Interviewer: How does an antibody grip a surface where acidic and basic side chains sit close together, so that a charge suited to one may repel its neighbour? That is the problem at this site on an archaeal ACT domain-containing protein.

The target sequence: MTQQFEIFVQNKPGDVSRIAEALSRNSVNIRGISTDLGSPRPMVRIVTDDDASTRSALRAANMEFSEREIDVVSLPDRPGELSKVTKVLSKSGINIESMFILGTHGNNVSEVAISTDDGTRAREILSKYI

The starting antibody Fv, numbered sequentially along each chain: VH: QVQLQESGPGLVKPSETLSLTCTVSGFSVKFYRWHWVRQAPGKGLEWLGVISSKGSTRYNTPFTSRLTISVDTSKNQFSLKLSSVTAADTAVYYCARVRSYAFQHWGQGTLVTVSS VL: EIVLTQSPDFQSVTPKEKVTITCRASQSVEKYLHWYQQKPDQSPKLLIKHATTLQSGIPSRFSGSGSGTDFTLTINSLEAEDAATYYCQQDNSYPYTFGQGTKLEIK

The two are predicted to dock like this:
């Protein structure tokens, strides 16, 4: 599992740039980033490699944020592997709320951060990938 | 499945430099953060420092003048150098990977003795 | 620097008894506190993350509670294999710090 930071923004020019600059100034590596700017409460979602530095940077920049824990699965980095995972979840009636590719590393393995509407069942079903 | 293995001399003379290497397999050192932790015989765990994938470092306060952590991406290794050692630096040294929080993956540890 | 103080330093316990280990932080670490088990001649093993979340493969007799400055590790029915030294650790902020450890022995 890893932490996802949810940073609340006003969907104005420069909001994403301010976040990226604050993290860069603190030497924080962003592993995954996505924006949800059309929702009732606009936010930027990030996953980093250093939760302590991320919290410090966001607090110092006076940004409102929350944290939630999300699952990480390890998949062979080849065609069809992600489709297998998504099909297993779909057959079980579990909806995927978000997905981040955290990178491909040695031995051709990809790490994928996944958030679902039923995290407990998803962990059980995907236990061989976690 | 990441594996970490510490290596280096088990005996170091006082005033010299302790040098250790952590060899990483099953994962690239170009991602996440890489830590060193030590444990003196009969004592508790002590965090020494960390290096990021981009080479940025943080050291625990007592070690800022003596400790260097570095990474060699071509060998998939990261290393520790501790200068001007004394008997107080005798410890088991562990390397560890942190994805975002907590120490989930540790090496097996290597004992380094500082003695004449 | 955030100092973590564990209690007790040492405890000799009978199998099947309940064991409680406390960790007190010198300032708030919110929930960013973790518990490790270390057996002789072994690397530490993560038991509980973020104060309360049990790691996969760890027996359910282990549980964690607390937030802020006061934290507790509980072993509800001690087994002989639980003889080890236990550490709390915080990563709320740098430098990362560990408690001094609690050694459990079997009577």
């Amino acid at each position: 599992m890893t932490q996802q930071f949810e940073i609340f923004v006003q969907n104005k020019p420069g909001d994403v740039s301010r976040i990226a600059e604050a993290l860069s100034r603190n030497s924080v590596n962003i592993r995954g980033i996505s924006t949800d700017l059309g929702s009732p409460r606009p936010m930027v979602r990030i996953v980093t490699d250093d939760d302590a530095s991320t919290r410090s940077a966001l607090r110092a920049a006076n940004m409102e944020f929350s944290e939630r824990e999300i699952d990480v699965v390890s998949l062979p980095d080849r065609p069809g592997e992600l489709s297998k995972v998504t099909k297993v979840l779909s057959k079980s009636g579990i909806n995927i709320e978000s997905m981040f590719i955290l990178g491909t590393h040695g031995n051709n393995v990809s790490e994928v951060a996944i958030s679902t509407d039923d995290g407990t069942r998803a962990r059980e079903i995907l236990s061989k990938y976690i | 499945q990441v594996q970490l293995q510490e290596s280096g001399p088990g005996l170091v003379k006082p005033s010299e430099t302790l040098s250790l290497t952590c060899t990483v397999s099953g994962f690239s050192v170009k991602f996440y953060r890489w830590h060193w932790v030590r444990q003196a015989p009969g004592k508790g765990l002590e965090w020494l420092g960390v290096i990021s994938s981009k080479g940025s470092t943080r050291y625990n306060t007592p070690f800022t003048s003596r400790l260097t952590i570095s990474v060699d991406t071509s060998k998939n290794q990261f290393s520790l150098k501790l200068s001007s050692v004394t008997a107080a630096d005798t410890a088991v040294y562990y390397c560890a990977r942190v994805r975002s929080y907590a120490f989930q993956h540790w090496g097996q540890g290597t004992l380094v003795t500082v003695s004449s | 620097e955030i100092v973590l103080t564990q209690s007790p330093d040492f405890q000799s316990v009978t199998p099947k008894e309940k064991v409680t280990i406390t960790c007190r932080a010198s300032q708030s670490v919110e929930k960013y506190l973790h518990w490790y088990q270390q057996k002789p001649d072994q690397s530490p093993k993560l038991l509980i993350k973020h104060a309360t979340t049990l790691q996969s493969g760890i027996p359910s007799r282990f549980s964690g509670s607390g937030s802020g400055t006061d934290f507790t590790l509980t072993i509800n029915s001690l087994e002989a294999e639980d003889a080890a030294t236990y550490y709390c650790q915080q990563d709320n902020s740098y430098p990362y710090t560990f408690g001094q450890g609690t050694k459990l022995e079997i009577k």

Designer: Every structure and binding outcome here is a computational estimate, and none has been measured.

Interviewer: Is binding stronger or weaker with light-chain Y32D?

Designer: Far weaker, by prediction. Light-chain Tyr32, in CDR-L1, lies against the target's Arg55 and Glu67 and hydrogen-bonds to the latter. The mutant has no reliable pose; aspartate probably gives up the ring's packing and repels that glutamate.

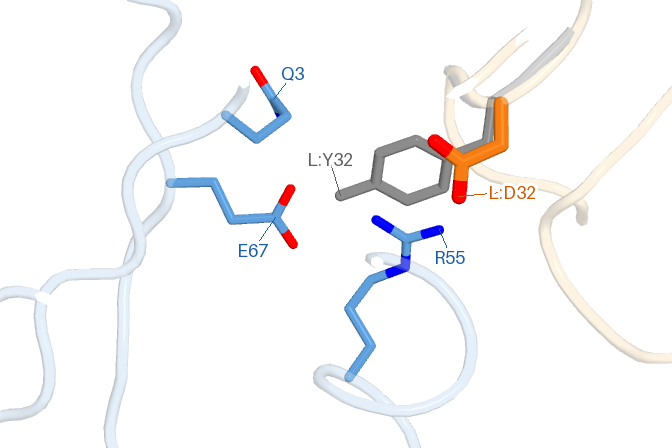
Light-chain Y32D overlaid on the baseline pose, with the old side chain gray, the new one orange, and target Arg55 and Glu67 blue. Throughout, dashed lines are the polar contacts of just the one model drawn; the text follows the consensus of the predictions, so the two can differ.

Interviewer: Would light-chain Y32R hurt binding?

Designer: Yes, it is predicted to hurt badly, leaving no dependable pose. Arginine could pair with target Glu67, but it may also crowd positive charge against target Arg55.

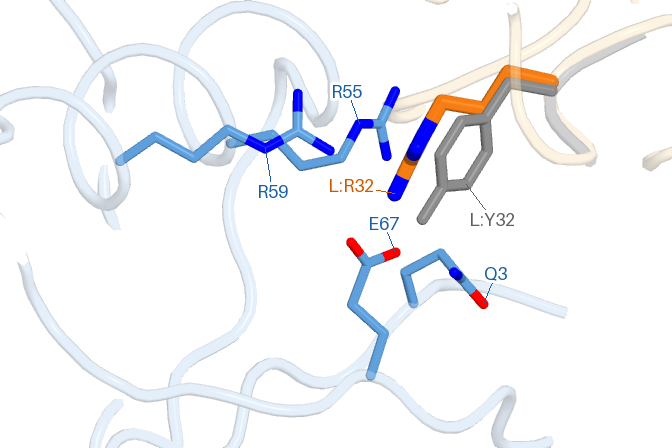
Light-chain Y32R overlaid on the baseline pose, near target Arg55, Arg59 and Glu67.

Interviewer: Is heavy-chain Y101I predicted to bind more strongly?

Designer: No, much more weakly. Heavy-chain Tyr101, in CDR-H3, touches target Thr2, Gln3 and Asp51 and hydrogen-bonds to the target's Glu69 and Met1 backbone. The mutant's placement is uncertain, but isoleucine lacks both ring and hydroxyl and presumably cannot span these partners.

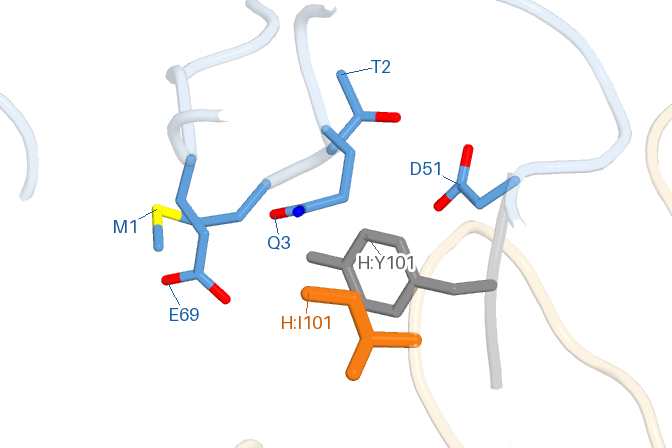
Heavy-chain Y101I with target Met1, Thr2, Gln3, Asp51 and Glu69.

Interviewer: Does light-chain Y32K favour or disfavour complex formation?

Designer: The prediction strongly disfavours it, with no convincing pose. Flexible, charged lysine seems a poor substitute for a ring against target Arg55 and Glu67.

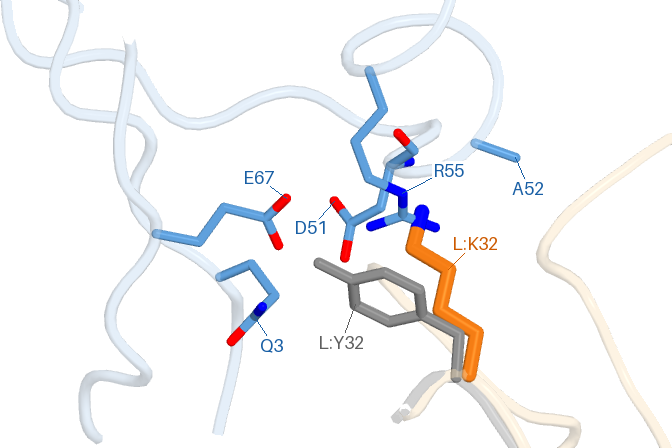
Light-chain Y32K overlaid on the baseline pose, near target Arg55 and Glu67.

Interviewer: A colleague asks how light-chain Y94A compares with the baseline. Your opinion?

Designer: It is expected to bind far more poorly. Light-chain Tyr94, in CDR-L3, covers target Asp50 and Ala52 and hydrogen-bonds to the aspartate. No trustworthy pose emerges with alanine, whose methyl group probably leaves a gap.

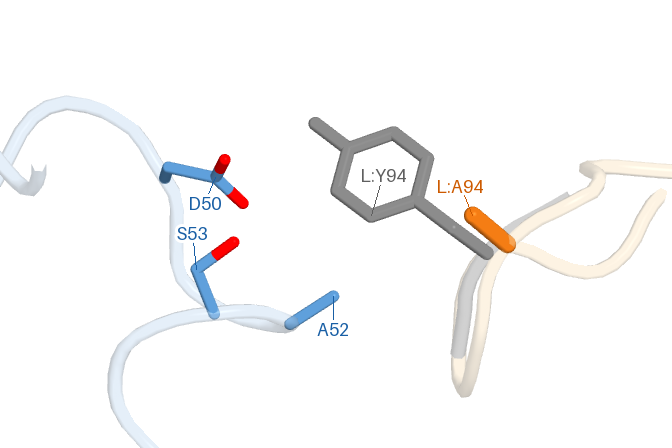
Light-chain Y94A overlaid on the baseline pose, near target Asp50, Ala52 and Ser53.

Interviewer: How would you sort heavy-chain R33K: stronger, weaker or unchanged?

Designer: Much weaker, as modelled. Heavy-chain Arg33, in CDR-H1, forms salt bridges with Asp49 and Asp50 in a target loop and hydrogen-bonds to the target's Ser27 backbone. Lysine keeps the charge yet gives no reliable pose, suggesting that arginine's reach and multiple hydrogen-bond donors matter.

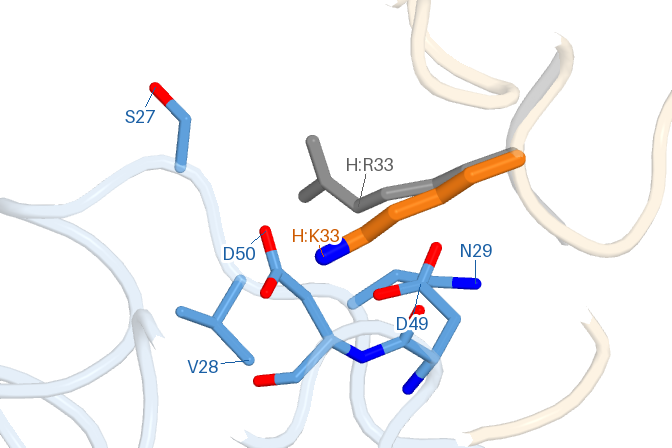
Heavy-chain R33K overlaid on the baseline pose, near target Ser27, Asp49 and Asp50.

Interviewer: Stronger or weaker for heavy-chain S100N + light-chain E30W?

Designer: Predicted binding is far weaker. Heavy-chain Ser100, in CDR-H3, hydrogen-bonds to target Thr2 and, backbone to backbone, to target Asp51. Light-chain Glu30, in CDR-L1, makes a salt bridge with target Arg59. Asparagine may crowd the first site and tryptophan cannot keep that bridge, but the pose is unresolved and neither mutation can be singled out.

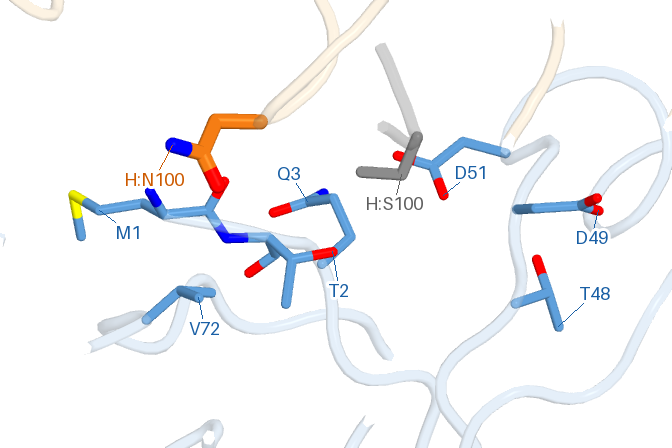
Heavy-chain S100N overlaid on the baseline pose, near target Thr2, Gln3 and Asp51.

Interviewer: Would heavy-chain F31H + light-chain Y32H hurt?

Designer: No, the pair is predicted to help and becomes the baseline. In CDR-H1, heavy-chain Phe31 rests on target Thr104 and His105; its replacement touches and hydrogen-bonds to the latter. Light-chain His32 gives up target Glu67 but stays against target Arg55, adding a hydrogen bond that a neutral imidazole could accept.

Elsewhere, heavy-chain Ser100 trades its backbone bond with target Asp51 for a bond to the target's Gln3 backbone, and heavy-chain Phe27 leaves target His105. This mutant alone cannot show which histidine matters.

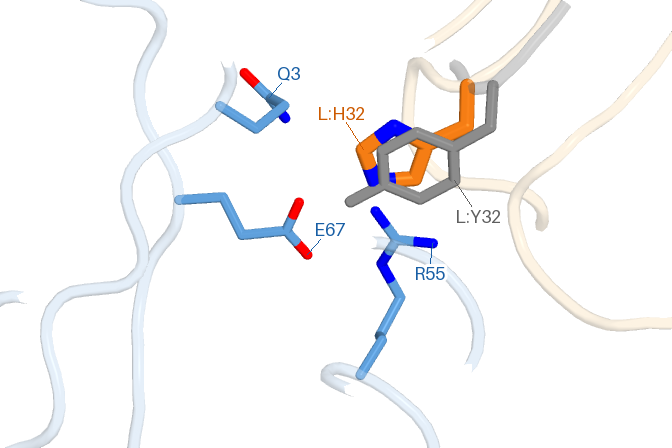
Light-chain Y32H with target Gln3, Arg55 and Glu67.

Interviewer: Is the reversion heavy-chain H31F predicted to bind more strongly?

Designer: No, it appears comparable, so the baseline keeps histidine. Phenylalanine loses the hydrogen bond to target His105 but still touches it, and heavy-chain Phe27 rejoins it. Either ring seems adequate, which points to light-chain His32 as the source of the gain.

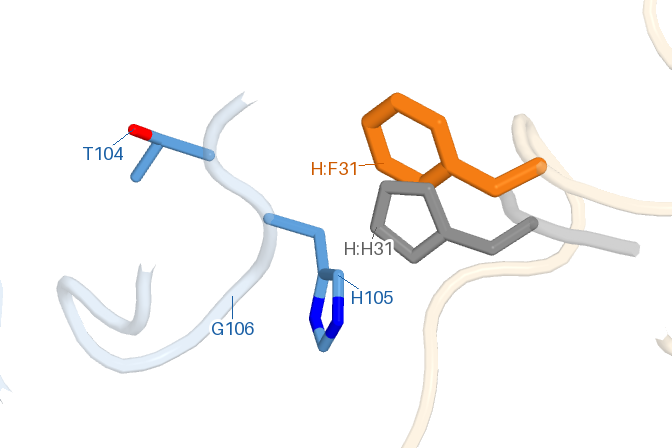
Heavy-chain H31F with target Thr104, His105 and Gly106.

Interviewer: Is complex formation favoured or disfavoured by the other reversion, light-chain H32Y?

Designer: Heavily disfavoured in the prediction, which supports that reading. Histidine's smaller ring and hydrogen bond may suit target Arg55 better. The contacts do not explain why tyrosine now yields no dependable pose when it has one in the starting design.

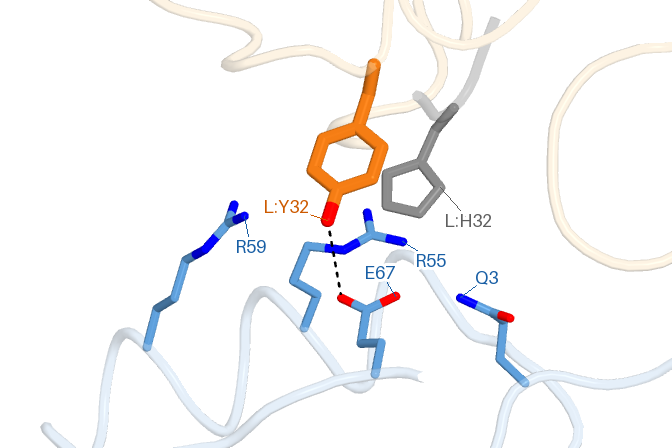
Light-chain H32Y with target Arg55, Arg59 and Glu67.

Interviewer: My colleague also wonders about light-chain H32K + N92R. What is your view?

Designer: Computed binding is far poorer, with no settled pose. Light-chain Asn92, in CDR-L3, hydrogen-bonds to target Arg59 and, through its backbone, to target Arg55, the partner of light-chain His32. Two new positive charges probably clash with this basic face of a target helix, though their effects cannot be separated.

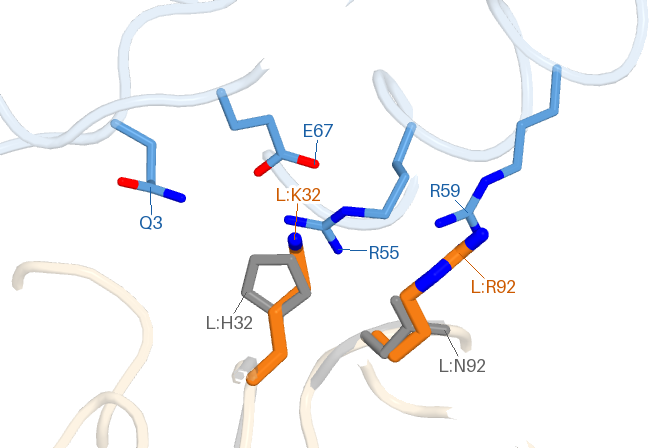
Light-chain H32K + N92R overlaid on the baseline pose, near target Arg55 and Arg59.

Interviewer: Where does heavy-chain R33N + R58P belong: stronger, weaker or unchanged?

Designer: Much weaker by prediction, and it cannot be placed reliably. Short, neutral asparagine cannot reproduce the salt bridges to target Asp49 and Asp50. Proline removes the CDR-H2 side chain that hydrogen-bonds to target Ser53 and may distort the backbone. Either or both could be responsible.

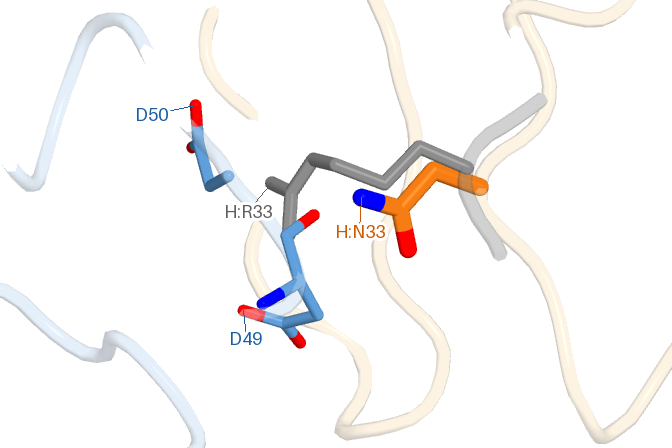
Heavy-chain R33N overlaid on the baseline pose, near target Asp49 and Asp50.

Interviewer: Which word fits light-chain K49R, stronger or weaker?

Designer: Stronger, as modelled, and it joins the baseline. This framework lysine forms a salt bridge with Glu69 on a target strand. Arginine keeps the bridge and also packs against the glutamate, so its broad guanidinium may fit more closely. Meanwhile heavy-chain Phe27 regains target His105, and heavy-chain Arg99 loses its salt bridge to target Glu111.

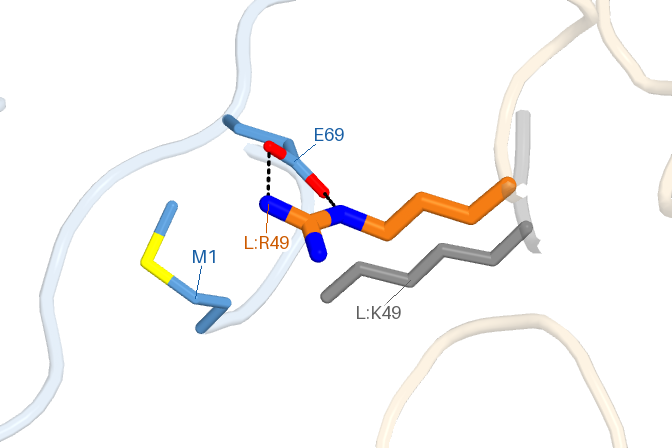
Light-chain K49R with target Met1 and Glu69.

Interviewer: Would heavy-chain Y32L hurt binding?

Designer: Yes, it is predicted to hurt. This CDR-H1 tyrosine leans on target Arg31 and hydrogen-bonds to target Glu111; leucine keeps only the packing. Heavy-chain Arg99 recovers its bridge to that glutamate but sits near the like charge of target Arg31, and light-chain Asn92 loses its bond to target Arg59. The missing hydroxyl is probably part of the cost.

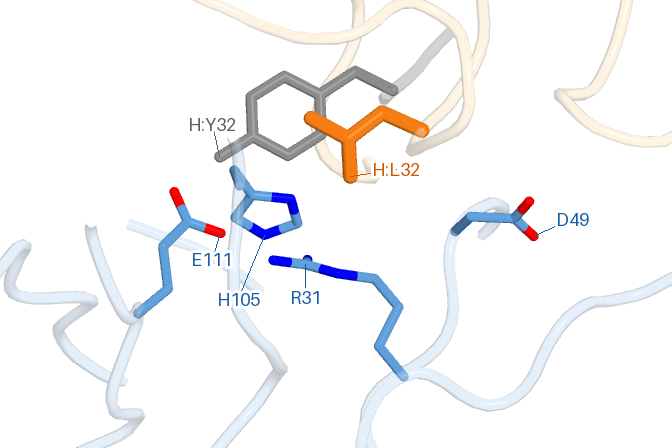
Heavy-chain Y32L with target Arg31 and Glu111.

Interviewer: Is light-chain N92T expected to bind more strongly?

Designer: No, far more weakly, with no credible pose. Threonine is shorter and branches near the backbone, so it may miss target Arg59 and disturb the backbone bond to target Arg55.

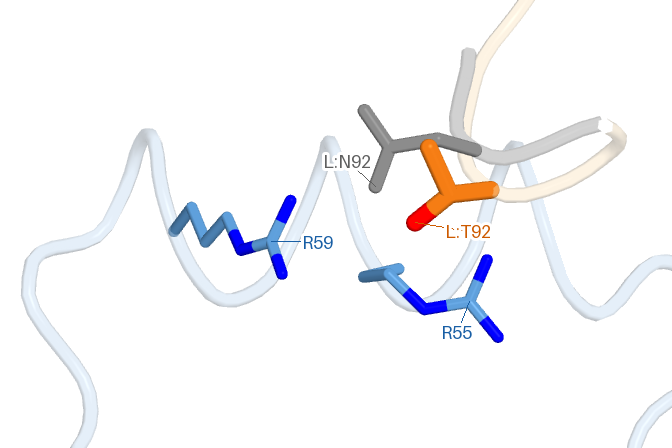
Light-chain N92T with target Arg55 and Arg59.

Interviewer: Does heavy-chain S100K favour or disfavour the complex?

Designer: It is predicted to disfavour it greatly. The baseline serine hydrogen-bonds to the target's Thr2, Asp51 and Gln3 backbone. Lysine's placement is unresolved, but it is probably too long for this niche, despite the nearby aspartate.

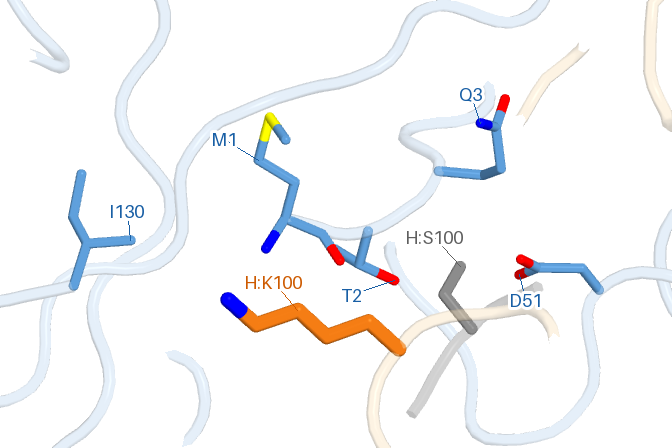
Heavy-chain S100K with target Thr2, Gln3 and Asp51.

Interviewer: Which design is best overall?

Designer: Heavy-chain F31H + light-chain Y32H + light-chain K49R. Its predicted binding is far better than the starting design's, with moderate confidence in the modelled interface.

The final sequence: VH: QVQLQESGPGLVKPSETLSLTCTVSGFSVKHYRWHWVRQAPGKGLEWLGVISSKGSTRYNTPFTSRLTISVDTSKNQFSLKLSSVTAADTAVYYCARVRSYAFQHWGQGTLVTVSS VL: EIVLTQSPDFQSVTPKEKVTITCRASQSVEKHLHWYQQKPDQSPKLLIRHATTLQSGIPSRFSGSGSGTDFTLTINSLEAEDAATYYCQQDNSYPYTFGQGTKLEIK

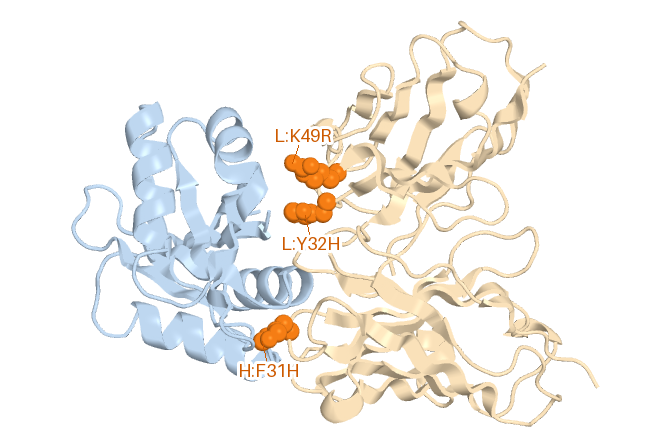
The final complex, with the target pale blue, the binder pale orange and the side chains that differ from the start as orange spheres.

Interviewer: What does this target want from a binder?

Designer: The predictions favour arginine facing its acids: heavy-chain Arg33 at target Asp49 and Asp50, and light-chain Arg49 at target Glu69. Facing target Arg55 and Arg59, they favour compact hydrogen-bonding side chains, light-chain His32 and Asn92. They also favour tyrosines that both pack and hydrogen-bond to carboxylates, at heavy-chain 32 and 101 and light-chain 94, and a small serine at heavy-chain 100. Heavy-chain 31 accepts histidine or phenylalanine.

They argue against aspartate, lysine or arginine at light-chain 32, threonine at light-chain 92, a long side chain at heavy-chain 100, and aliphatic replacements for those tyrosines. Matching charge alone appears insufficient, since arginine outperforms lysine at both acidic sites.